The surface covered by this antibody Fv was a short loop of a tautomerase and the exposed face of the helix that follows it. The loop carried charged and polar side chains, while the helix offered small alanines bordered by glutamines and acidic residues. Every structure and binding outcome described here was computed, and none was measured.

Target sequence: MPYVKVEITRDGTTQAQKEALIQAITDALSDILGKDPEKTFVTIAEINLTDWGIGGQSIAARRTPS

Starting design: VH: QVQLQQPGAELVMPGASVKLSCKASGYTFTNSTMHWVKQRPGEGLEWIGEIVASRGVTNDNQKFKGKATLTVDKSSSTAYMQLSSLTSEDSAVYYCARLGFDEGTGGFIDYWGQGTSVTVSS VL: DIQMTQSPSSLSASLGGKVTITCKASQDIDNFLAWYQHKPGKGPRLLIHYASTLYPGIPSRFSGSGSGRDYSFSISNLEPVDIATYYCLQLYSDFTFGAGTKLELK

Predicted complex (target, then binder):
Amino acid sequence: MPYVKVEITRDGTTQAQKEALIQAITDALSDILGKDPEKTFVTIAEINLTDWGIGGQSIAARRTPS
Amino acid sequence: QVQLQQPGAELVMPGASVKLSCKASGYTFTNSTMHWVKQRPGEGLEWIGEIVASRGVTNDNQKFKGKATLTVDKSSSTAYMQLSSLTSEDSAVYYCARLGFDEGTGGFIDYWGQGTSVTVSS
Amino acid sequence: DIQMTQSPSSLSASLGGKVTITCKASQDIDNFLAWYQHKPGKGPRLLIHYASTLYPGIPSRFSGSGSGRDYSFSISNLEPVDIATYYCLQLYSDFTFGAGTKLELK
Repeated sequence: MPYVKVEITRDGTTQAQKEALIQAITDALSDILGKDPEKTFVTIAEINLTDWGIGGQSIAARRTPS
Repeated sequence: QVQLQQPGAELVMPGASVKLSCKASGYTFTNSTMHWVKQRPGEGLEWIGEIVASRGVTNDNQKFKGKATLTVDKSSSTAYMQLSSLTSEDSAVYYCARLGFDEGTGGFIDYWGQGTSVTVSS
Repeated sequence: DIQMTQSPSSLSASLGGKVTITCKASQDIDNFLAWYQHKPGKGPRLLIHYASTLYPGIPSRFSGSGSGRDYSFSISNLEPVDIATYYCLQLYSDFTFGAGTKLELK
């Protein structure tokens, strides 16, 4: 049974976008691998900008002007 | 050159329905959501709902459930809002607006149409 | 639903002056707040996003600040073109506009 975890930043993703993302991932698994959508599980976790690092610096720090 | 083109005005009868259009250009229509906003004369802005252009998934303000129905036509890059059972309370300017998806502006509404003025005649 | 309380509802100011508009959210909105300028006959214009970040092309005399529930927007060195109605918008959970602030010239 497929289980997909999506981790994205908390950066303005709307509820409609999350719903559409779950639908699209489920469809891909059905279309490509023949997996039953009713037995396909998708979770979305949003990570705070202070907790997502790129090149040793958080996204929050990268966006703060000095 | 992002543009959201709306008709300027619609005159409609009470009890009828109207379907408002919003034609997008200057960006990949299916990469974003389209939002709709109402403004009655002399009043502020009120969010109606949103639709994900790629898949047609909606999230609507509860106040507009049963009043507004959001759809898209991907082939023409056009979003639609149908208003049903029109009353004088529906007389307003209606804007479409896109959710930004460019780096640095993602998650914020960044471009708006000019609005369609809907007048429900008595 | 998140309520946005915008103050004041209107204000008058002199050219070259400074004005400040506030929005208070009914809960923390984690800087998911934008400020818009709206002139009659036109669509609203994004000025500031993520509470304090100027949208590209917006003059630096516009500024935003705040966090949590309390947010402020200021225009310094006022120009005639700044006459408009200004709105805050929270985008943390669904979308809620403040009631608007009409700016008039003395």

Numbering runs sequentially along each chain and follows no antibody scheme. At the start, heavy-chain V52, V57 and R55 lay along the target helix around A20, with R55 forming a salt bridge to target D27. Heavy-chain E50 hydrogen-bonded to target T14, just before the helix, and light-chain F32 rested against target loop residues R10, D11 and G12. A script chose the edits, applying them each time to the best design so far.

Predicted binding by the light-chain D30S variant resembled that of the starting design. The aspartate in CDR-L1 had only grazed target R10, and the serine made no lasting contact. The charge apparently contributed little from that position, and the edit was not kept.

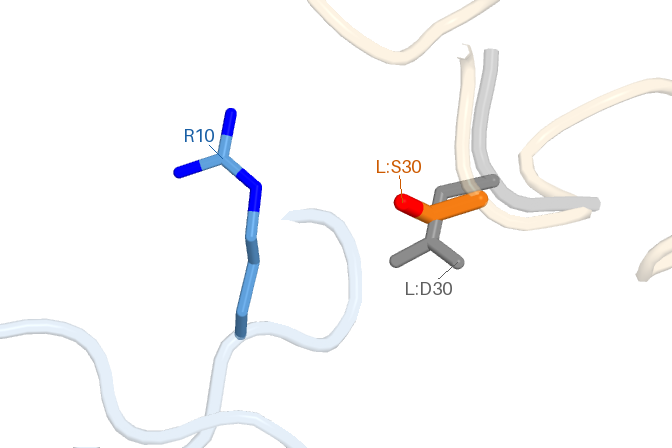
Light-chain D30S beside target R10, with the old side chain in gray, the new one in orange and the target in blue. These views use one predicted model apiece and draw its polar contacts as dashes; the text goes by what most predictions agree on, which may be fewer bonds.

The heavy-chain T58S form was predicted to grip the target about as tightly as the starting design. Both threonine and serine just brushed target A16, so the missing methyl group seemed dispensable. Heavy-chain T33 lost its packing against target Q17 at no evident cost. T58 stayed.

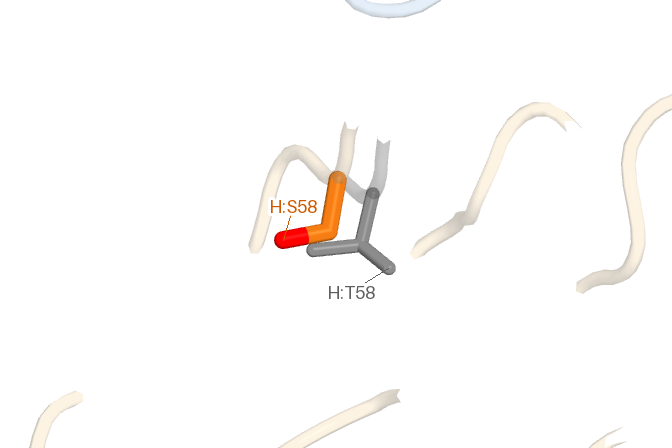
Heavy-chain T58S, with no target residue near enough to be drawn.

The heavy-chain E50S/V52S/T58N variant fell far short of the starting design in modelled binding. It could not be placed reliably on the target, so its contacts were unknown. Serine would probably be too short to replace the hydrogen bond from E50 to target T14, and too polar to replace V52 against target A16, Q17 and A20. The separate costs could not be determined, and all the edits were dropped.

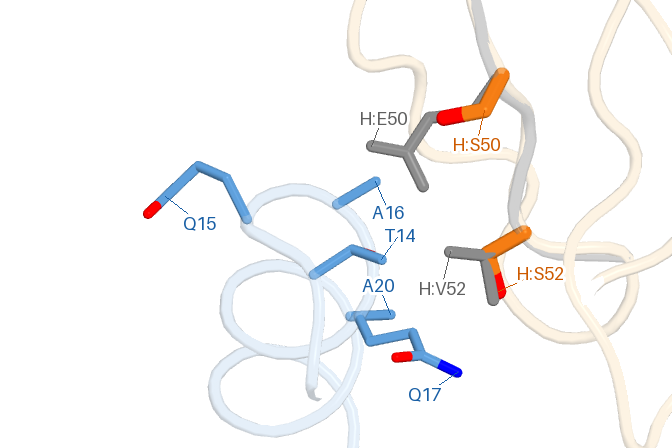
Heavy-chain E50S and V52S laid onto the earlier pose, near target T14, Q15, A16, Q17 and A20.

After heavy-chain R55Y with light-chain D30S/Y92D, predicted binding improved. Like the arginine, heavy-chain Y55 lay against target A20, Q23 and A24, but it traded the salt bridge with D27 and the hydrogen bond to Q23 for a hydrogen bond to D27. Light-chain D92 formed a salt bridge with target R10, which the tyrosine had hardly reached, and light-chain S30 now hydrogen-bonded to the same arginine. Light-chain Y50 also settled against target L49. Since D30S alone had been neutral, the gain probably involved one or both of the other edits. This became the best design so far.

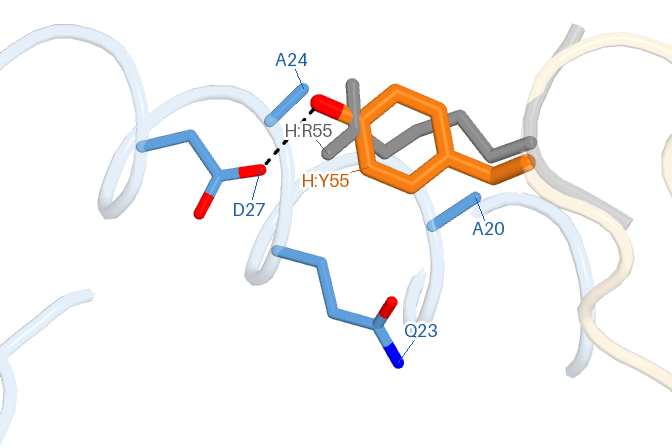
Heavy-chain R55Y beside target A20, Q23, A24 and D27.

For heavy-chain E50I/Y55I/G104S, the prediction was much worse binding than the best design so far. No dependable binding geometry emerged. Isoleucine side chains could not supply the hydrogen bonds that E50 had made to target T14 and Y55 to target D27, while G104S added bulk to CDR-H3 near target R63. Any of these might have mattered, and none was kept.

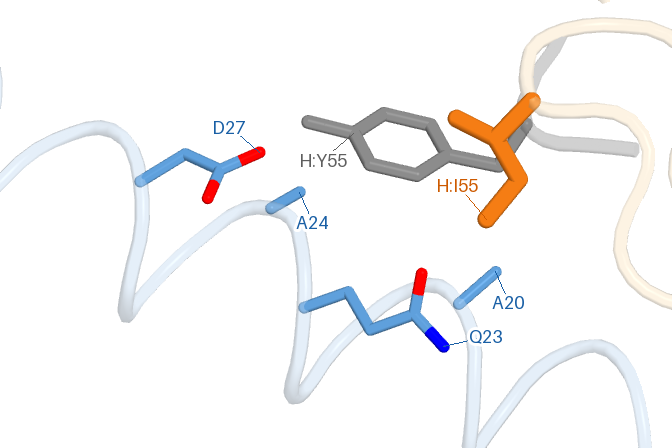
Heavy-chain Y55I laid onto the earlier pose, near target A20, Q23, A24 and D27.

With heavy-chain E50D and light-chain S30T/Y50F installed, the Fv was expected to be a far inferior binder. Its position on the target was uncertain, although each edit was chemically conservative. Aspartate kept the charge of E50 but perhaps lacked the reach to target T14. The light-chain edits added a methyl group beside target R10 and removed a hydroxyl from the ring touching target L49. The set was discarded.

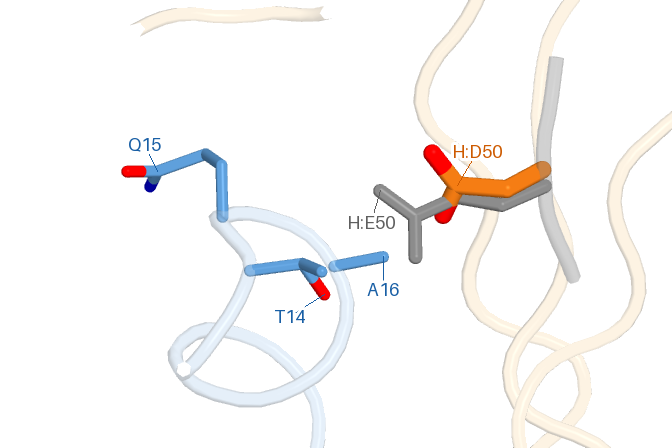
Heavy-chain E50D near target T14, Q15 and A16.

Predicted binding by the variant combining heavy-chain Y55R with light-chain F32D/F95Y trailed far behind that of the best design so far. Again there was no trustworthy model of the complex. Arginine at heavy-chain 55 had been compatible with the starting pose, which cast more suspicion on the light chain. F32D replaced a ring lying on the target loop with a negative charge near target D11, and F95Y added a hydroxyl to a ring touching target T14. None of these was carried forward.

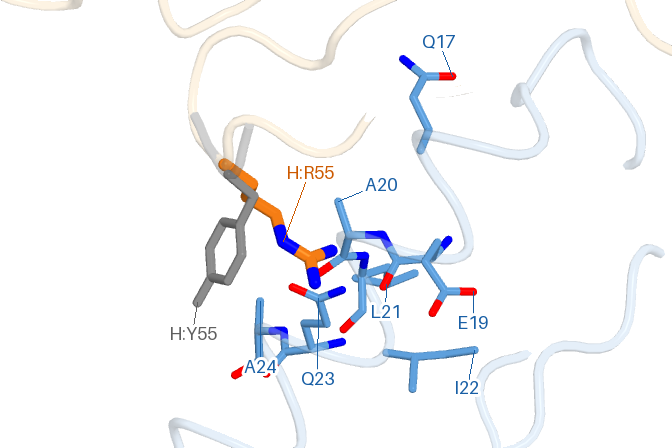
Heavy-chain Y55R laid onto the earlier pose, near target Q17, E19, A20, L21, I22, Q23 and A24.

The form carrying heavy-chain E50A and light-chain F32S/D92N was predicted to grip the target much less tightly. It also lacked a reliable pose. The edits removed the carboxylate that bonded to target T14, the ring that covered the target loop and the charge that paired with target R10. With so much altered together, no single cause could be assigned, and the design was set aside.

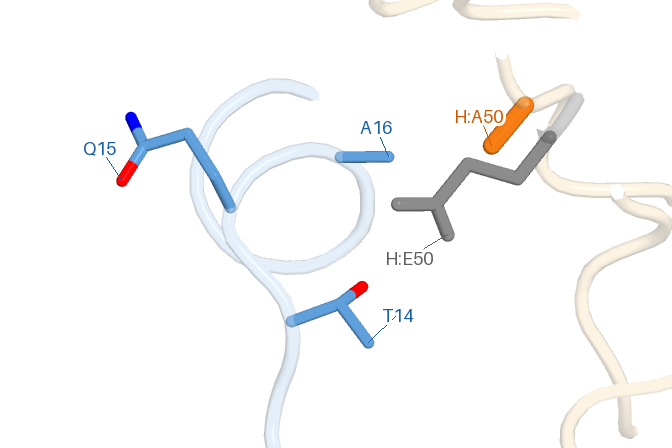
Heavy-chain E50A near target T14, Q15 and A16.

The light-chain Y50I variant's computed binding paralleled that of the best design so far. The tyrosine had leaned on target L49, whereas isoleucine made no steady contact. Heavy-chain T33 switched from packing against target Q17 to hydrogen-bonding with it, and light-chain F32 drew away from target G12. The L49 contact therefore seemed inessential at this stage. The tyrosine was retained.

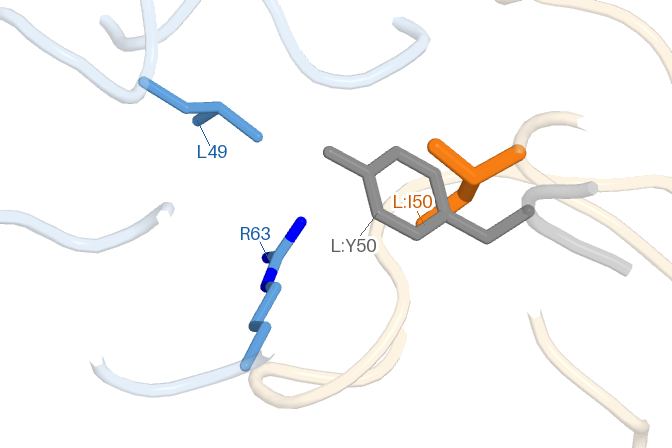
Light-chain Y50I near target L49 and R63.

After heavy-chain M34L/G107T, modelled binding improved. Glycine 107 in CDR-H3 had only skimmed target D11 and G12. Threonine hydrogen-bonded to the backbone of both and packed against G12, a sensible fit for a loop whose glycine leaves the main chain exposed. Heavy-chain F101 gained contact with target D11, heavy-chain T33 hydrogen-bonded to target Q17, and light-chain Y50 reached target R63, though light-chain F32 lost G12. Heavy-chain 34 had no steady target contact before or after, so G107T was the likelier contributor, but it was never tested alone. Both edits entered the best design so far.

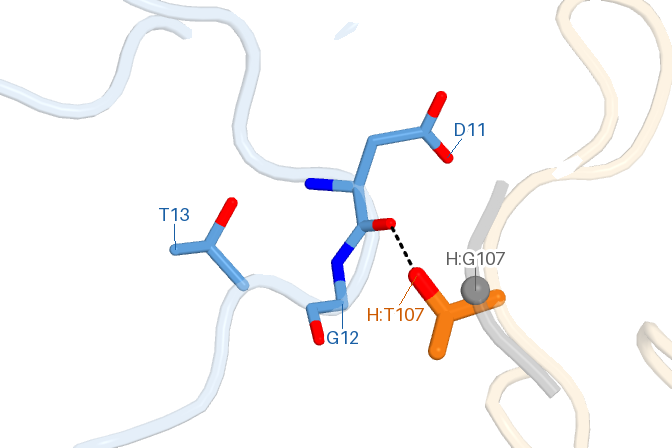
Heavy-chain G107T beside target D11, G12 and T13.

For heavy-chain N59Q, the prediction was essentially no change in binding. Asparagine had packed against target Q15 and A16, while the longer glutamine touched them only lightly. Light-chain S30 also lost its hydrogen bond to target R10. Neither contact appeared decisive, and N59 stayed.

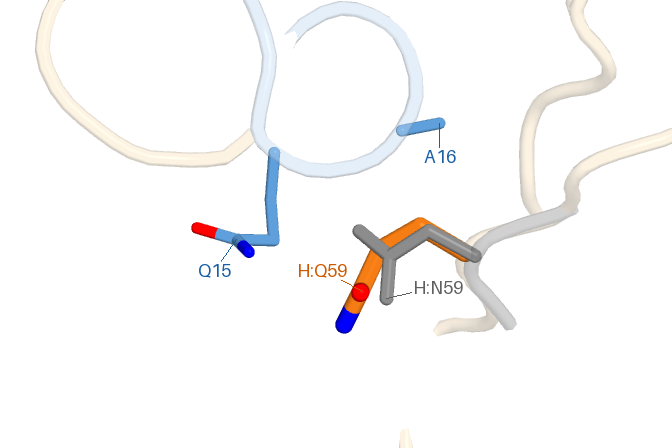
Heavy-chain N59Q near target Q15 and A16.

With heavy-chain G104D and light-chain D92N installed, the Fv was expected to be a much weaker binder. The backbone of G104 had hydrogen-bonded to target R63. Despite its complementary charge, aspartate made no lasting target contact. Heavy-chain E103 lost its own backbone bond to R63, and heavy-chain F101 and T107 lost contacts with target D11, suggesting that CDR-H3 had shifted. Light-chain N92 still hydrogen-bonded to target R10 but could not form a salt bridge. Either edit could have caused the drop, and both were rejected.

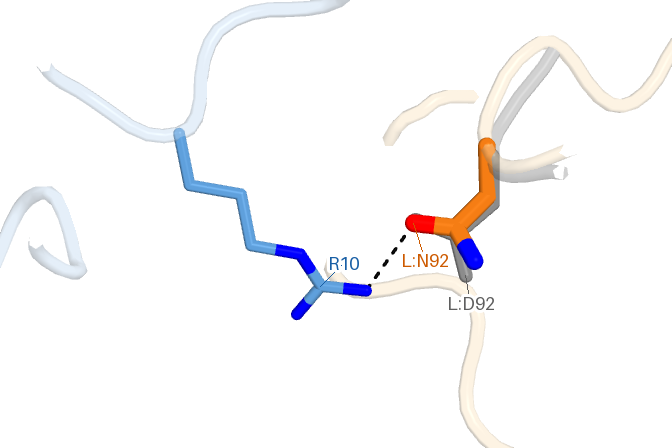
Light-chain D92N beside target R10.

Predicted binding by the heavy-chain Y55F/N59L variant lagged far behind that of the best design so far. Phenylalanine stayed against target Q23 and A24 but lost A20 and, having no hydroxyl, the hydrogen bond to D27. Leucine touched target Q15 but no longer A16. A new backbone bond between heavy-chain T107 and target D11 evidently did not make up for the looser hold on the helix. Neither edit was kept.

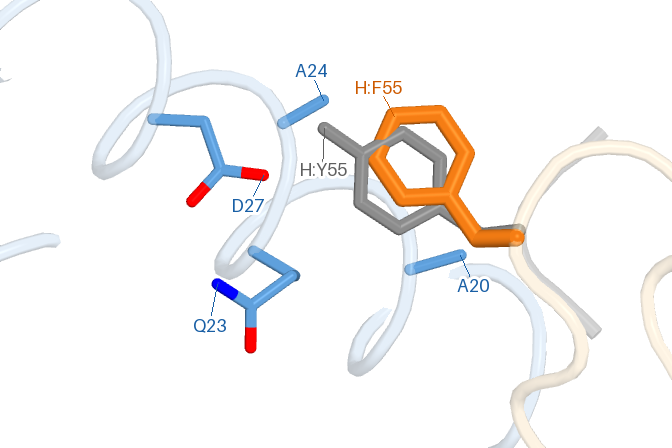
Heavy-chain Y55F beside target A20, Q23, A24 and D27.

The light-chain F32I form was predicted to grip the target more tightly. Phenylalanine had by then been touching only target R10 and D11, and isoleucine covered G12 as well. Light-chain D28 gained a hydrogen bond from its backbone to target R10, and heavy-chain E50 gained one to the backbone of target A16. A smaller, branched hydrophobic side chain may have let the Fv sit more snugly on the loop. This single edit gave the new best design so far.

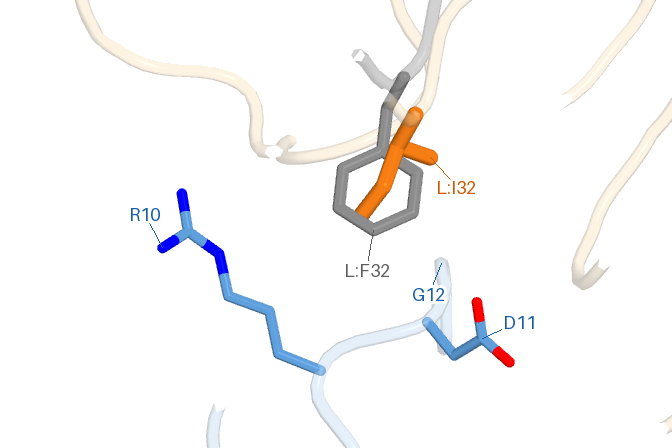
Light-chain F32I beside target R10, D11 and G12.

The heavy-chain Y55I variant underperformed the best design so far in computed binding. Isoleucine kept contact with target A20 and Q23 but lost A24 and the hydrogen bond to D27. Tested alone, the edit suggested that this position needed both length and a polar tip, which tyrosine and the original arginine each supplied. Y55 stayed.

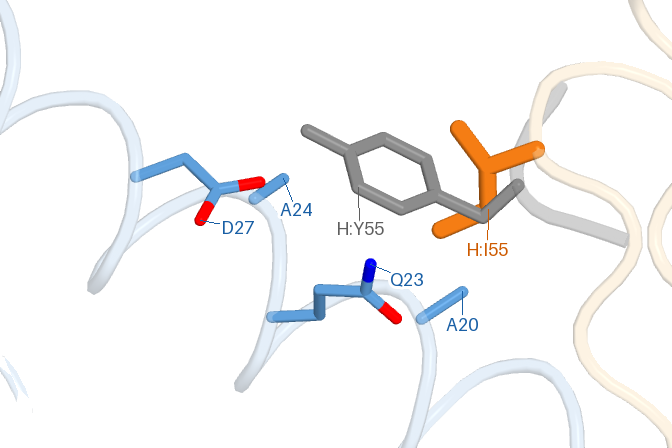
Heavy-chain Y55I beside target A20, Q23, A24 and D27.

After heavy-chain E50G with light-chain Y50N, predicted binding fell sharply. Glycine gave up the glutamate's packing and hydrogen bonds at target T14 and A16. Asparagine lost the tyrosine's contact with target L49 and only grazed R63, and light-chain S30 lost its bond to target R10. Since the tyrosine had earlier been replaced without penalty, E50G was the stronger suspect, although that test came before Y50 packed against R63. Both edits were dropped.

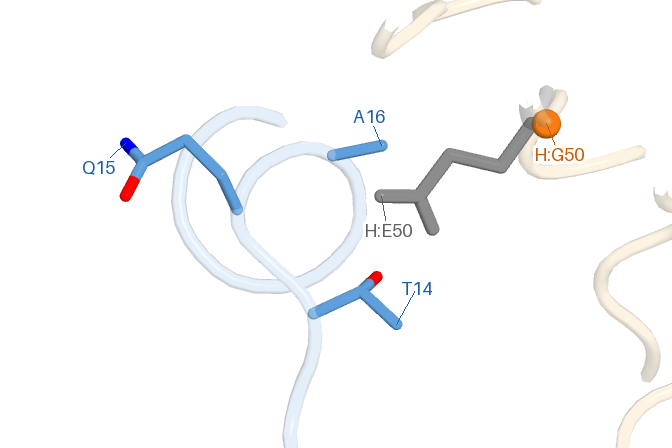
Heavy-chain E50G near target T14, Q15 and A16.

For light-chain Y55H/S93G/F95P, the prediction was better binding. None of these positions held a steady target contact before or after, F95 having already lost its early contact with target T14. Heavy-chain T107 gained a backbone-to-backbone hydrogen bond with target D11, while light-chain S30 lost its hydrogen bond to target R10 and light-chain I32 moved off that residue. The contacts did not explain the gain, though glycine and proline might have reshaped CDR-L3. All the edits went into the best design so far.

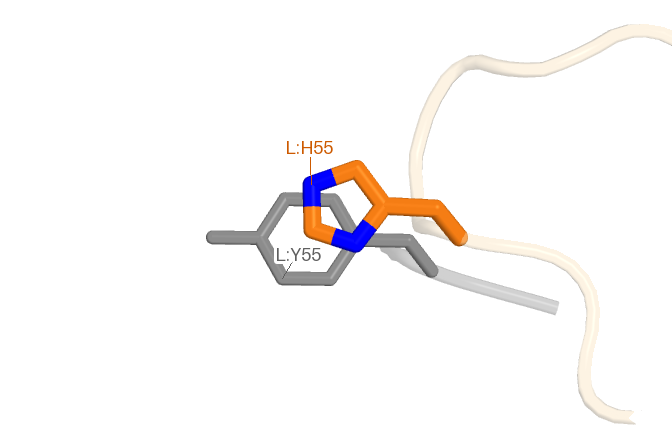
Light-chain Y55H, with no target residue near enough to be drawn.

With heavy-chain G106N installed, the Fv was expected to be a far poorer binder. Glycine had lightly touched target D11 and R63, and asparagine brushed only R63. The backbone bonds from heavy-chain G104 to target R63 and from heavy-chain T107 to target D11 disappeared, as did heavy-chain T33 packing on target Q17. Heavy-chain E103 also came close to the like charge of target D11. The shape of CDR-H3 probably depended on glycine's small size or flexibility, and the edit was not kept.

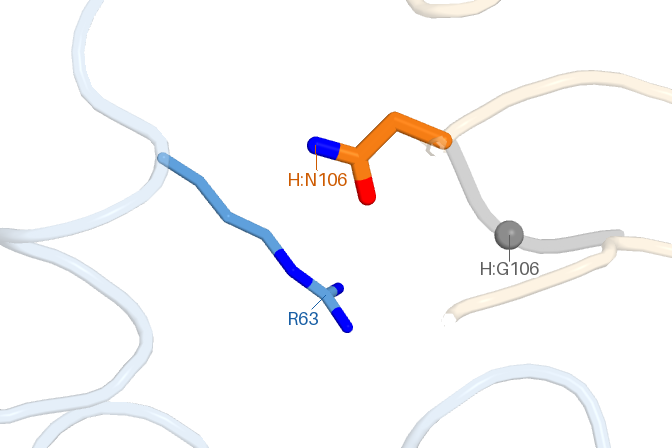
Heavy-chain G106N near target R63, with the old binder laid onto the new pose.

The best design overall carried heavy-chain M34L/R55Y/G107T and light-chain D30S/F32I/Y55H/Y92D/S93G/F95P. Its predicted binding was far better than that of the starting design, and its interface was modelled with confidence.

Final design: VH: QVQLQQPGAELVMPGASVKLSCKASGYTFTNSTLHWVKQRPGEGLEWIGEIVASYGVTNDNQKFKGKATLTVDKSSSTAYMQLSSLTSEDSAVYYCARLGFDEGTGTFIDYWGQGTSVTVSS VL: DIQMTQSPSSLSASLGGKVTITCKASQDISNILAWYQHKPGKGPRLLIHYASTLHPGIPSRFSGSGSGRDYSFSISNLEPVDIATYYCLQLDGDPTFGAGTKLELK

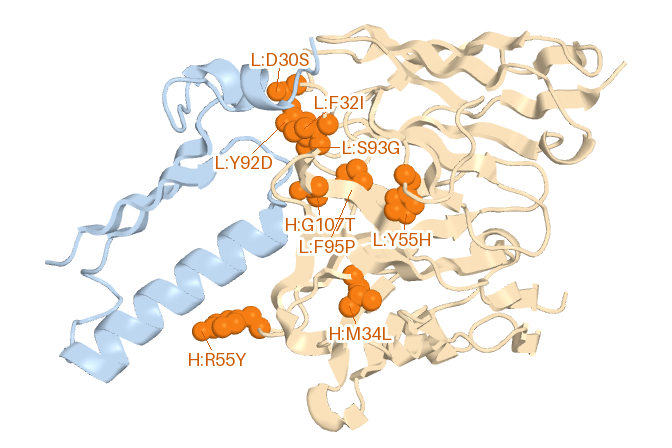
The whole final complex, with the target in pale blue, the binder in pale orange and side chains that differ from the start as orange spheres.

On the target helix, the predictions favored valines at heavy-chain 52 and 57 over target A16 and A20, and a long side chain with a hydrogen-bonding tip, such as tyrosine, at heavy-chain 55 to reach target D27. They also favored glutamate at heavy-chain 50, against target T14 and A16. Every design that replaced it fared far worse, although each carried other edits too.

On the target loop, the preferred models had an acidic residue at light-chain 92 for target R10, a compact hydrophobic residue at light-chain 32 over target D11 and G12, and threonine at heavy-chain 107 to bond with the exposed backbone. Heavy-chain 58 and 59 and light-chain 30 and 50 each tolerated a substitution. The predictions argued against shortening heavy-chain 55 or removing its polar tip, and against adding a side chain at heavy-chain G106. Less certainly, they also disfavored replacing heavy-chain G104, neutralizing light-chain D92 or putting a small polar residue at light-chain 32.